# Designing a minibinder against a Rhizobium etli DUF2218 protein

A surface that mixes oily and charged side chains poses a chemical problem: a binder must cover the nonpolar groups without cutting nearby charges off from water or a partner. The site on the DUF2218 domain-containing protein from Rhizobium etli was such a surface, with aromatic rings, methionines, acids and bases spread over helix, strands and loops.

Target sequence: MNSLCTPTATTLRLPRLRGRKYDFSAVQDEMEFDMHLSKATVRTEHASRYLQQLCKHWSHKFSVDFDPHRGRVPFSDSAEVTFAADDAGLTMVLSVADSAQQARMQGVIDDHLKRFAFREELDIVWTD

Starting 63-residue minibinder: PPPGIKVSEETKQKFFNLLDERVKENPSKSIPDHARRLIIEFVIAGVSKEAVAYLFYEWKQRQ

Computed backbone of the complex, before any changes:
Amino acid sequence: MNSLCTPTATTLRLPRLRGRKYDFSAVQDEMEFDMHLSKATVRTEHASRYLQQLCKHWSHKFSVDFDPHRGRVPFSDSAEVTFAADDAGLTMVLSVADSAQQARMQGVIDDHLKRFAFREELDIVWTD
Amino acid sequence: PPPGIKVSEETKQKFFNLLDERVKENPSKSIPDHARRLIIEFVIAGVSKEAVAYLFYEWKQRQ
Repeated sequence: MNSLCTPTATTLRLPRLRGRKYDFSAVQDEMEFDMHLSKATVRTEHASRYLQQLCKHWSHKFSVDFDPHRGRVPFSDSAEVTFAADDAGLTMVLSVADSAQQARMQGVIDDHLKRFAFREELDIVWTD
Repeated sequence: PPPGIKVSEETKQKFFNLLDERVKENPSKSIPDHARRLIIEFVIAGVSKEAVAYLFYEWKQRQ
């Protein structure tokens, strides 16, 4: 996790067993799917309101599933965001199959969230 | 578990039980699709991506 960790999505990998070096790349092959995760935790007193606004907005185009505390927006077969809201804030987990799409999709989510959060400045930091 | 990965036995059993249950409840849905959903849920809940990848690897070894 040291100096060479990139800010891009995390690839799931097979853990190394029995004292051999940990090798995550084999997990990707065994799963037969690419999955790059990034996560943002946004501190706000209005997490549920933003979650519902985002999910309602995107339900016009996508098969969104949500309630006041959790939501899922499948942008495509290869990109989705999941929201969780509690009293402390809004947690967002972006999953993309193609790591090249990670920054673009994070930007789309950021822009929409900030639009609904027009009364406050949010600190949105994505970590992968 | 690999060095640096800390996963309680409780978290491990919860992951295994939920994945088994969901696969059984909807066998037409692929293992990767089931796994993707559950992995995201555990990451939302605060489990590191490295830990959840390890849990899925261990689950597969026991199938």

Every structure and outcome here came from computational prediction, with nothing measured at the bench. A script chose the swaps, and each design was compared with the template, the best design so far.

At the start, binder helix 2 lay against target Phe33, Met35 and the strands. Helix 3 reached target Phe24, Glu30 and Met31, and the binder's N-terminal loop rested on target Tyr22.

## Design 1: Arg36→Val, Glu50→Trp, Tyr54→Val

These swaps brought a large predicted loss. In the template, Arg36 on helix 2 lay against target Phe33 and Met35, while on helix 3 Glu50 met target Phe24 and Tyr54 grazed target Tyr22. The variant could not be placed reliably, so its contacts were unknown. Valine may have been too short to cover what arginine had.

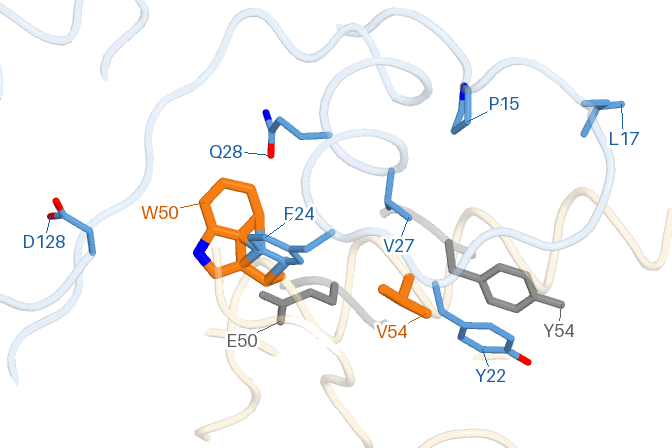
Glu50→Trp and Tyr54→Val near target Tyr22 and Phe24, with old side chains gray, new ones orange and target residues blue. Here and below, any dashes link polar atoms that lie close in one sampled model; only those that persist from model to model count as bonds in the text.

## Design 2: Arg36→Gly, Val43→Tyr, Lys49→Ala

This combination was predicted to be deleterious. Glycine, lacking a side chain, only brushed target Met35, and alanine on helix 3 gave up lysine's hydrogen bond to the backbone of target Asp128. Tyr43 on helix 2 kept the backbone hydrogen bond to target Lys39 and added contact with target Leu37. The binder shifted, and the ring's extra packing apparently did not repay the losses.

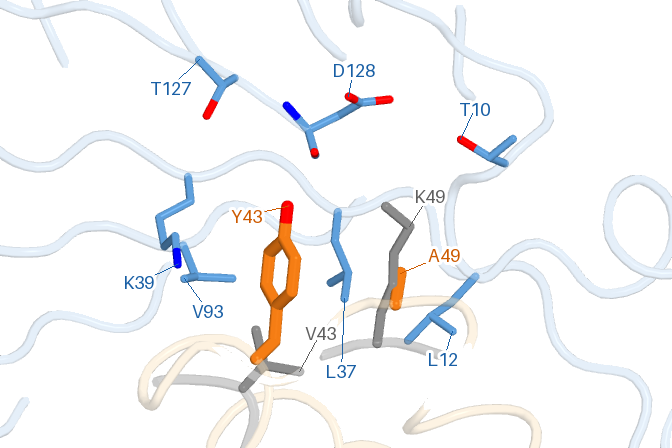
Val43→Tyr and Lys49→Ala with target Leu37, Lys39, Val93 and Asp128.

## Design 3: Arg36→Ile, Glu50→Lys, Glu58→Asp

The result was a predicted loss. Binder Ile36 found no lasting contact, and Lys50 left target Phe24 to skim target Arg18. Position 58 on helix 3 stayed out of the interface. As the binder moved, its Ile39 and Ile40 also came off target Met35, suggesting that a nonpolar side chain at 36 was not enough to hold that patch.

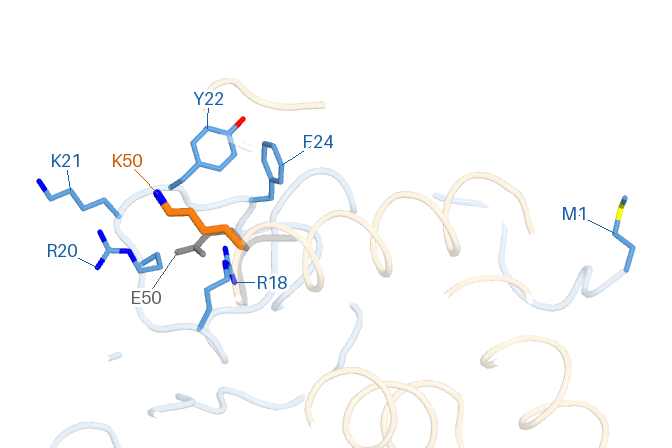
Glu50→Lys with target Arg18, Tyr22 and Phe24.

## Design 4: Phe16→Leu, Lys60→Leu, Gln61→Glu

Together these gave a predicted gain, and the design became the template. Near the end of helix 3, Lys60 had formed a salt bridge and a hydrogen bond with target Glu30. Leucine instead met target Met31, whose flexible, nonpolar side chain suits a hydrocarbon partner. Neither Leu16 on helix 1 nor Glu61 held a steady contact.

The binder resettled, bringing its Ile31 and Pro32 onto target Met31 and its Ile39 onto target Phe24, while its Phe56 and Glu50 left those same residues. Better burial of the methionine was a plausible cause, but no single swap could be credited.

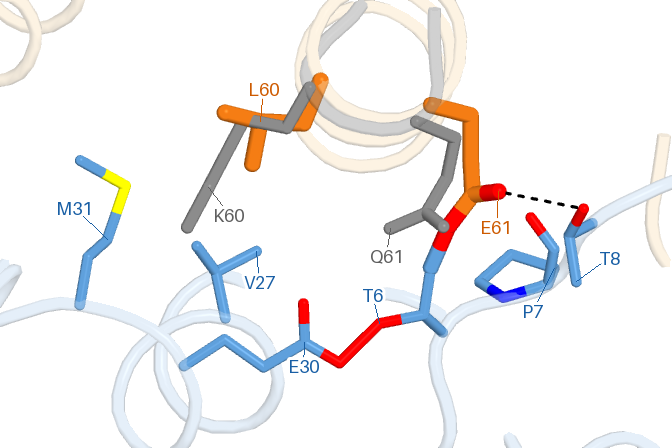
Lys60→Leu and Gln61→Glu beside target Val27, Glu30 and Met31.

## Design 5: Leu19→Met, Ile39→Leu, Glu61→Gln

Against the new template, this was a predicted loss. Position 39 on helix 2 exchanged target Phe24, Phe33 and Met35 for Met31 and Leu37. Binder Gln61 picked up target Lys21, and position 19 on helix 1 remained uninvolved. The accompanying shift pulled binder Ile31 and Pro32 off target Met31, which may have outweighed the new contacts.

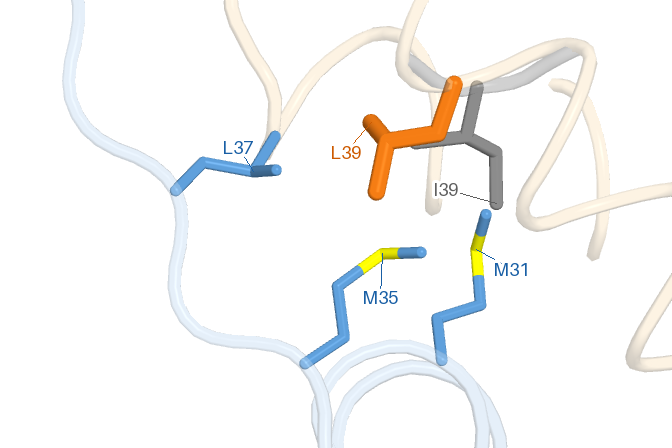
Ile39→Leu with target Met31, Met35 and Leu37, the old binder laid onto the new pose.

## Design 6: Glu50→Val, Ala53→Gly, Glu61→Ile

These helix 3 swaps were predicted to be strongly deleterious. Binder Ala53 had nestled against target Tyr22, Asp23 and Phe24, whereas the two glutamates had made little or no contact. No trustworthy complex emerged. Glycine removes a methyl group and tends to destabilize helices, so it was a reasonable suspect, though two surface charges disappeared as well.

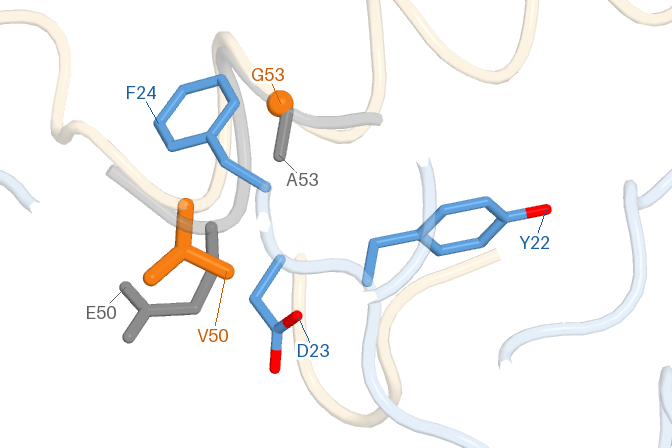
Ala53→Gly and Glu50→Val laid onto the template's pose beside target Tyr22, Asp23 and Phe24.

## Design 7: Ile31→Tyr, Val43→Ala, Tyr57→Glu

A large predicted loss followed. On helix 3, Tyr57 had covered target Tyr22 and Val27, and glutamate replaced that packing with a hydrogen bond to target Gln28. On helix 2, Tyr31 lost isoleucine's contact with target Met31, while Ala43 preserved valine's contacts with target Lys39 and Val93. The binder shifted, and the loss probably reflected poorer nonpolar cover around the target helix.

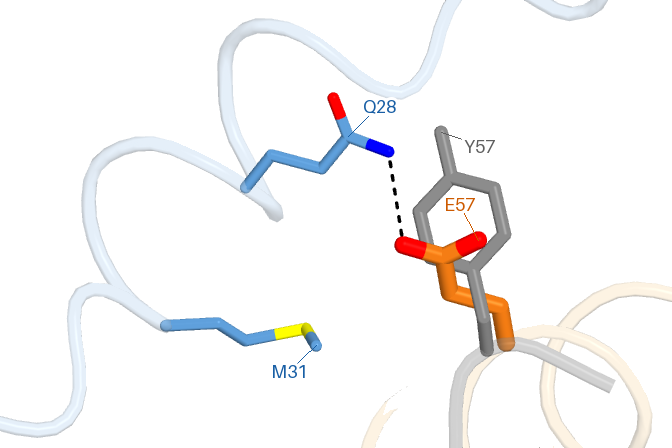
Tyr57→Glu with target Gln28 and Met31, the old binder laid onto the new pose.

## Design 8: Arg37→Phe, Gly46→Ser, Glu50→Pro

The prediction for this set was strongly deleterious, with no dependable placement of the binder. Arg37 on helix 2 had sat against the like-charged target Arg72, but removing that repulsion did not rescue the design. Binder Gly46 and Glu50 had only grazed target Lys39 and Tyr22, respectively. The damage may have been to the fold, since proline interrupts helical hydrogen bonding and loop glycines often adopt angles that serine disfavors.

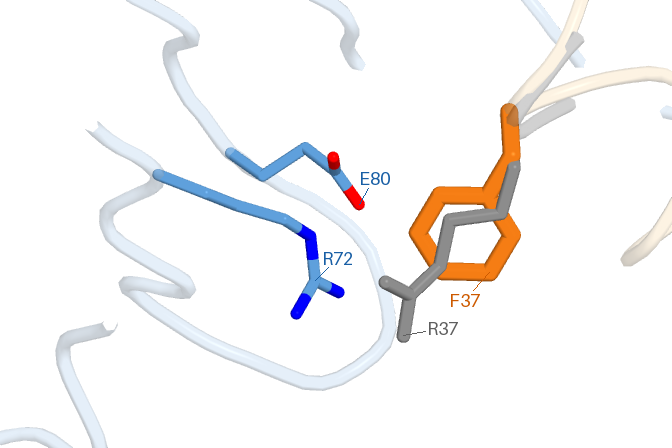
Arg37→Phe laid onto the template's pose near target Arg72 and Glu80.

## Design 9: Pro32→Phe, Arg36→Tyr, Val43→Glu

Changing these helix 2 positions produced a large predicted loss. Binder Pro32 and Arg36 had between them covered target Met31, Phe33 and Met35, and Val43 had touched target Val93. The new arrangement was too uncertain to interpret. Bulky rings may have crowded the first patch, or glutamate may have brought an unpaired charge to the second.

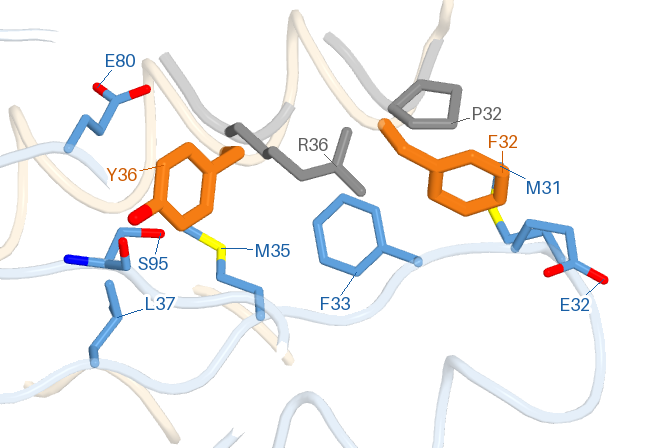
Arg36→Tyr and Pro32→Phe laid onto the template's pose near target Met31, Phe33 and Met35.

## Design 10: Pro32→Leu, Ile39→Leu, Glu50→Lys

This design was predicted to be beneficial, and all three swaps were carried forward. Binder Leu32 lay on target Glu30 and Met31, where proline had met Met31 and Phe33. Binder Leu39 left the target's Phe24 and Phe33 to span its Met31, Met35 and Leu37. Lys50, whose long hydrocarbon stem can lie along a ring, settled on target Phe24.

In the shifted complex, binder Pro2 and Ile5 also gathered on target Phe24, and Arg36 hydrogen-bonded to the backbone of target Glu30. Both Ile39→Leu and Glu50→Lys had appeared in losing designs, so their value seemed to depend on the accompanying residues.

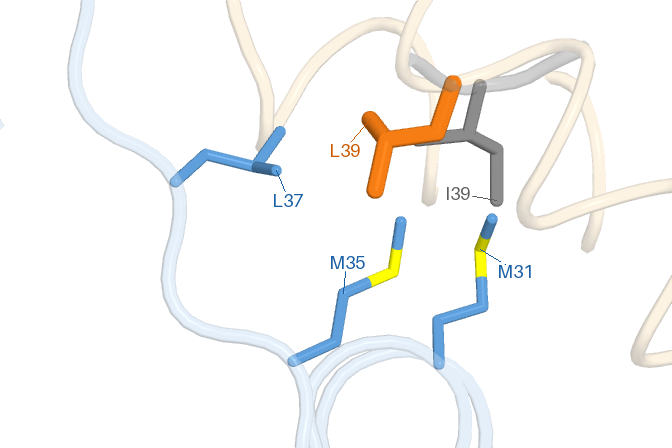
Ile39→Leu among target Met31, Met35 and Leu37, the old binder laid onto the new pose.

## Design 11: Leu32→Lys, Ile44→Leu, Tyr57→Phe

Relative to the updated template, these swaps gave a predicted loss. Binder Lys32 gained a salt bridge to target Glu30 but let go of Met31. Phe57 retained most of tyrosine's packing but, lacking the hydroxyl, lost the hydrogen bond to target Arg20. Leu44 on helix 2 touched the same target strand residues as isoleucine. The new ion pair apparently could not compensate, perhaps because water competes well for surface charges.

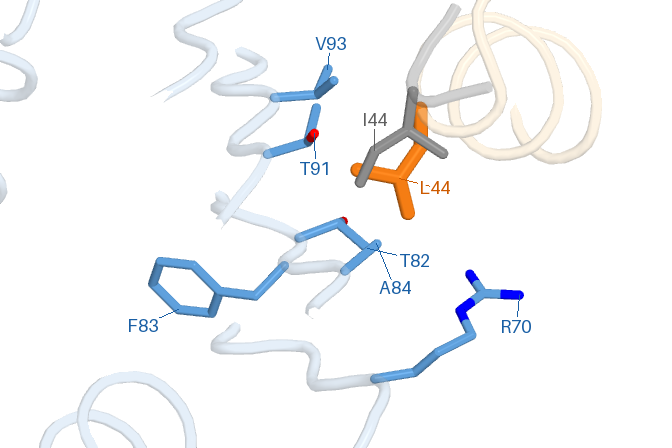
Ile44→Leu against target Thr82, Phe83, Ala84, Thr91 and Val93.

## Design 12: Leu32→Val, Arg36→Lys, Leu60→Lys

The predicted effect was deleterious. Binder Arg36 had hydrogen-bonded to the backbone of target Glu30, Met31 and Phe33, and lysine kept only the bond to Phe33. Arginine's broad guanidinium group can bridge carbonyls in a way that lysine's amine cannot easily match. The shorter Val32 fell away from target Met31, and Lys60 traded target Leu12, Tyr22 and Val27 for Leu14 and a salt bridge with Glu32. With the binder also moving, the blame could not be divided.

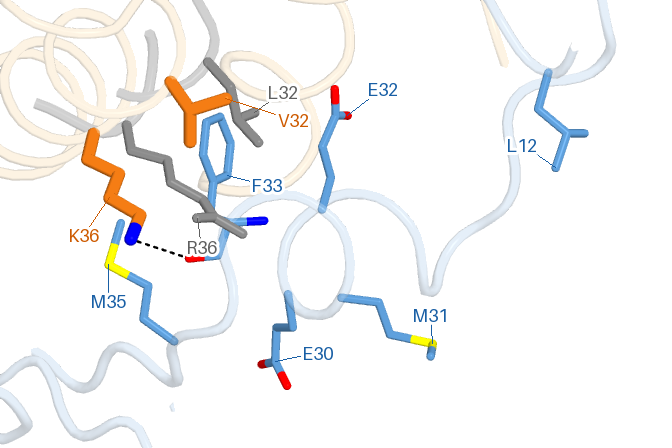
Arg36→Lys and Leu32→Val with target Glu30, Met31, Phe33 and Met35.

## Design 13: Arg36→Phe, Lys50→His, Glu61→Gln

Here the predicted loss was large. Binder Phe36 rested on target Met35 and Leu37, but its ring could not supply arginine's hydrogen bonds. Glu61 in this template bonded to the backbone of target Lys21 and Tyr22, which glutamine merely skimmed. His50 stayed on target Phe24 and added a hydrogen bond to target Gln28, seemingly too little to offset both lost attachments as the binder shifted.

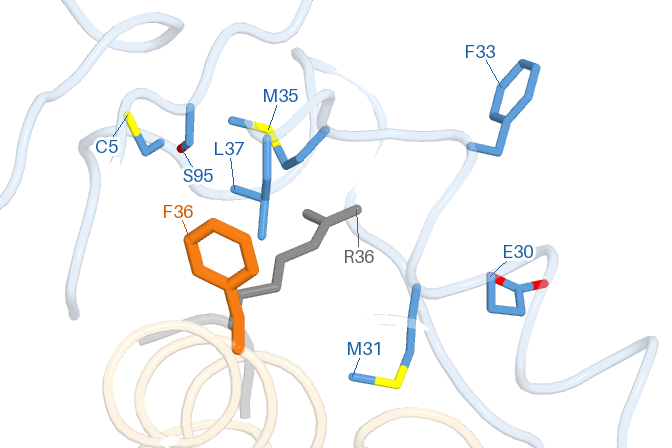
Arg36→Phe with target Glu30, Met31, Phe33, Met35 and Leu37.

## Design 14: Ile40→Thr, Ile44→Lys, Glu61→Gln

This trio was predicted to be strongly deleterious. On helix 2, Ile40 had pressed against target Met35 and Thr82, where the smaller, polar threonine made only glancing contact. Lys44 kept target Ala84 and Val93 but lost Thr82, Phe83 and Thr91. Binder Gln61 again lacked the bonds to the target backbone. The strand surface probably needed nonpolar bulk, although position 61 may have shared the blame.

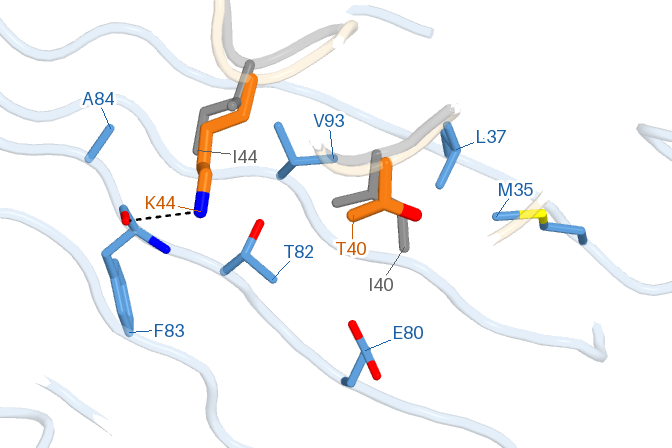
Ile44→Lys and Ile40→Thr with target Met35, Thr82, Ala84 and Val93.

## Design 15: Val43→Leu, Leu60→Val, Glu61→Asp

These swaps led to a large predicted loss. Binder Leu43 kept its backbone hydrogen bond to target Lys39. Val60, however, exchanged target Leu12, Tyr22 and Val27 for Leu17, and Asp61 held no stable contact. The binder moved, taking its Leu32 off target Glu30 and Met31. Each swap preserved chemical class, so side-chain reach and shape were the likelier problem.

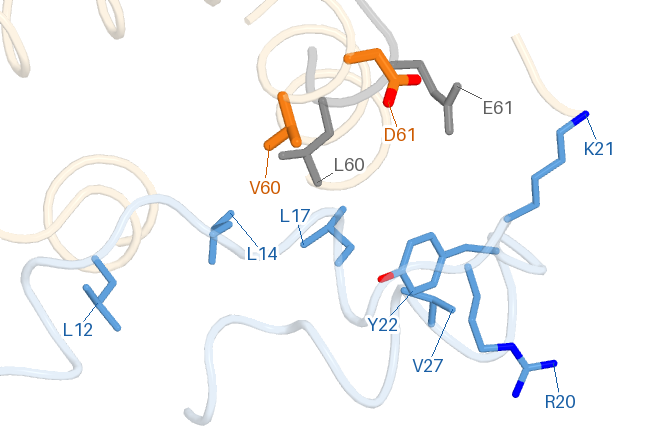
Leu60→Val and Glu61→Asp with target Leu17, Lys21, Tyr22 and Val27.

## Design 16: Ile31→Thr, Leu60→Lys, Glu61→Asn

The design was predicted to be neutral, and the template was kept. Binder position 31 had no steady contact before or after. Lys60 lost target Leu12 but still lay on Tyr22 and Val27, presumably through its hydrocarbon stem. Asn61 preserved the hydrogen bonds to the backbone of target Lys21 and Tyr22. Asparagine is uncharged and as short as aspartate, so those bonds seemed to matter more than charge or length alone.

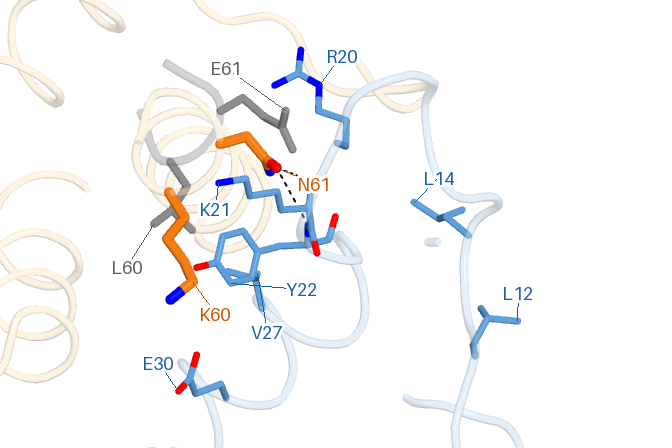
Glu61→Asn and Leu60→Lys with target Arg20, Lys21, Tyr22 and Val27.

## The resulting binder

Design 10 was the best overall, a predicted gain over the start with a confidently modelled interface. It carried Phe16→Leu, Pro32→Leu, Ile39→Leu, Glu50→Lys, Lys60→Leu and Gln61→Glu.

Final sequence: PPPGIKVSEETKQKFLNLLDERVKENPSKSILDHARRLLIEFVIAGVSKKAVAYLFYEWLERQ

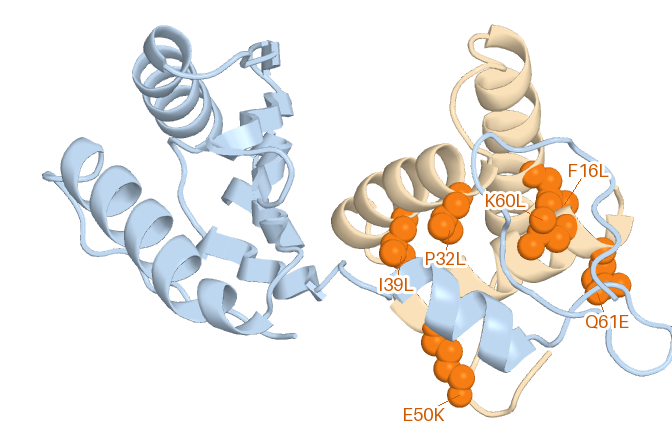
The whole final complex, with the target pale blue, the binder pale orange and side chains that differ from the start as orange spheres.

## What this target wants from a binder

Because swaps always came in groups, preferences at single positions remained inferences. On helix 2, the predictions favored an aliphatic face: leucines at 32 and 39 around target Met31, and isoleucines at 40 and 44 over target Met35 and the strands. They also favored binder Arg36, which combined packing with hydrogen bonds to the target backbone, and Val43 beside target Lys39. Every design that replaced either was a predicted loss.

On helix 3, the favored arrangement put Lys50 and Ala53 against target Phe24, with Tyr57 packing along the target's loop and helix while bonding to its Arg20. Position 60 suited leucine, with lysine tolerated in one setting. Position 61 suited glutamate or asparagine, both of which bonded to the backbone of target Lys21 and Tyr22.

The predictions disfavored designs that put glycine or proline within the helices, polar or charged groups at binder positions 40, 43 and 44, or salt bridges in place of nonpolar packing.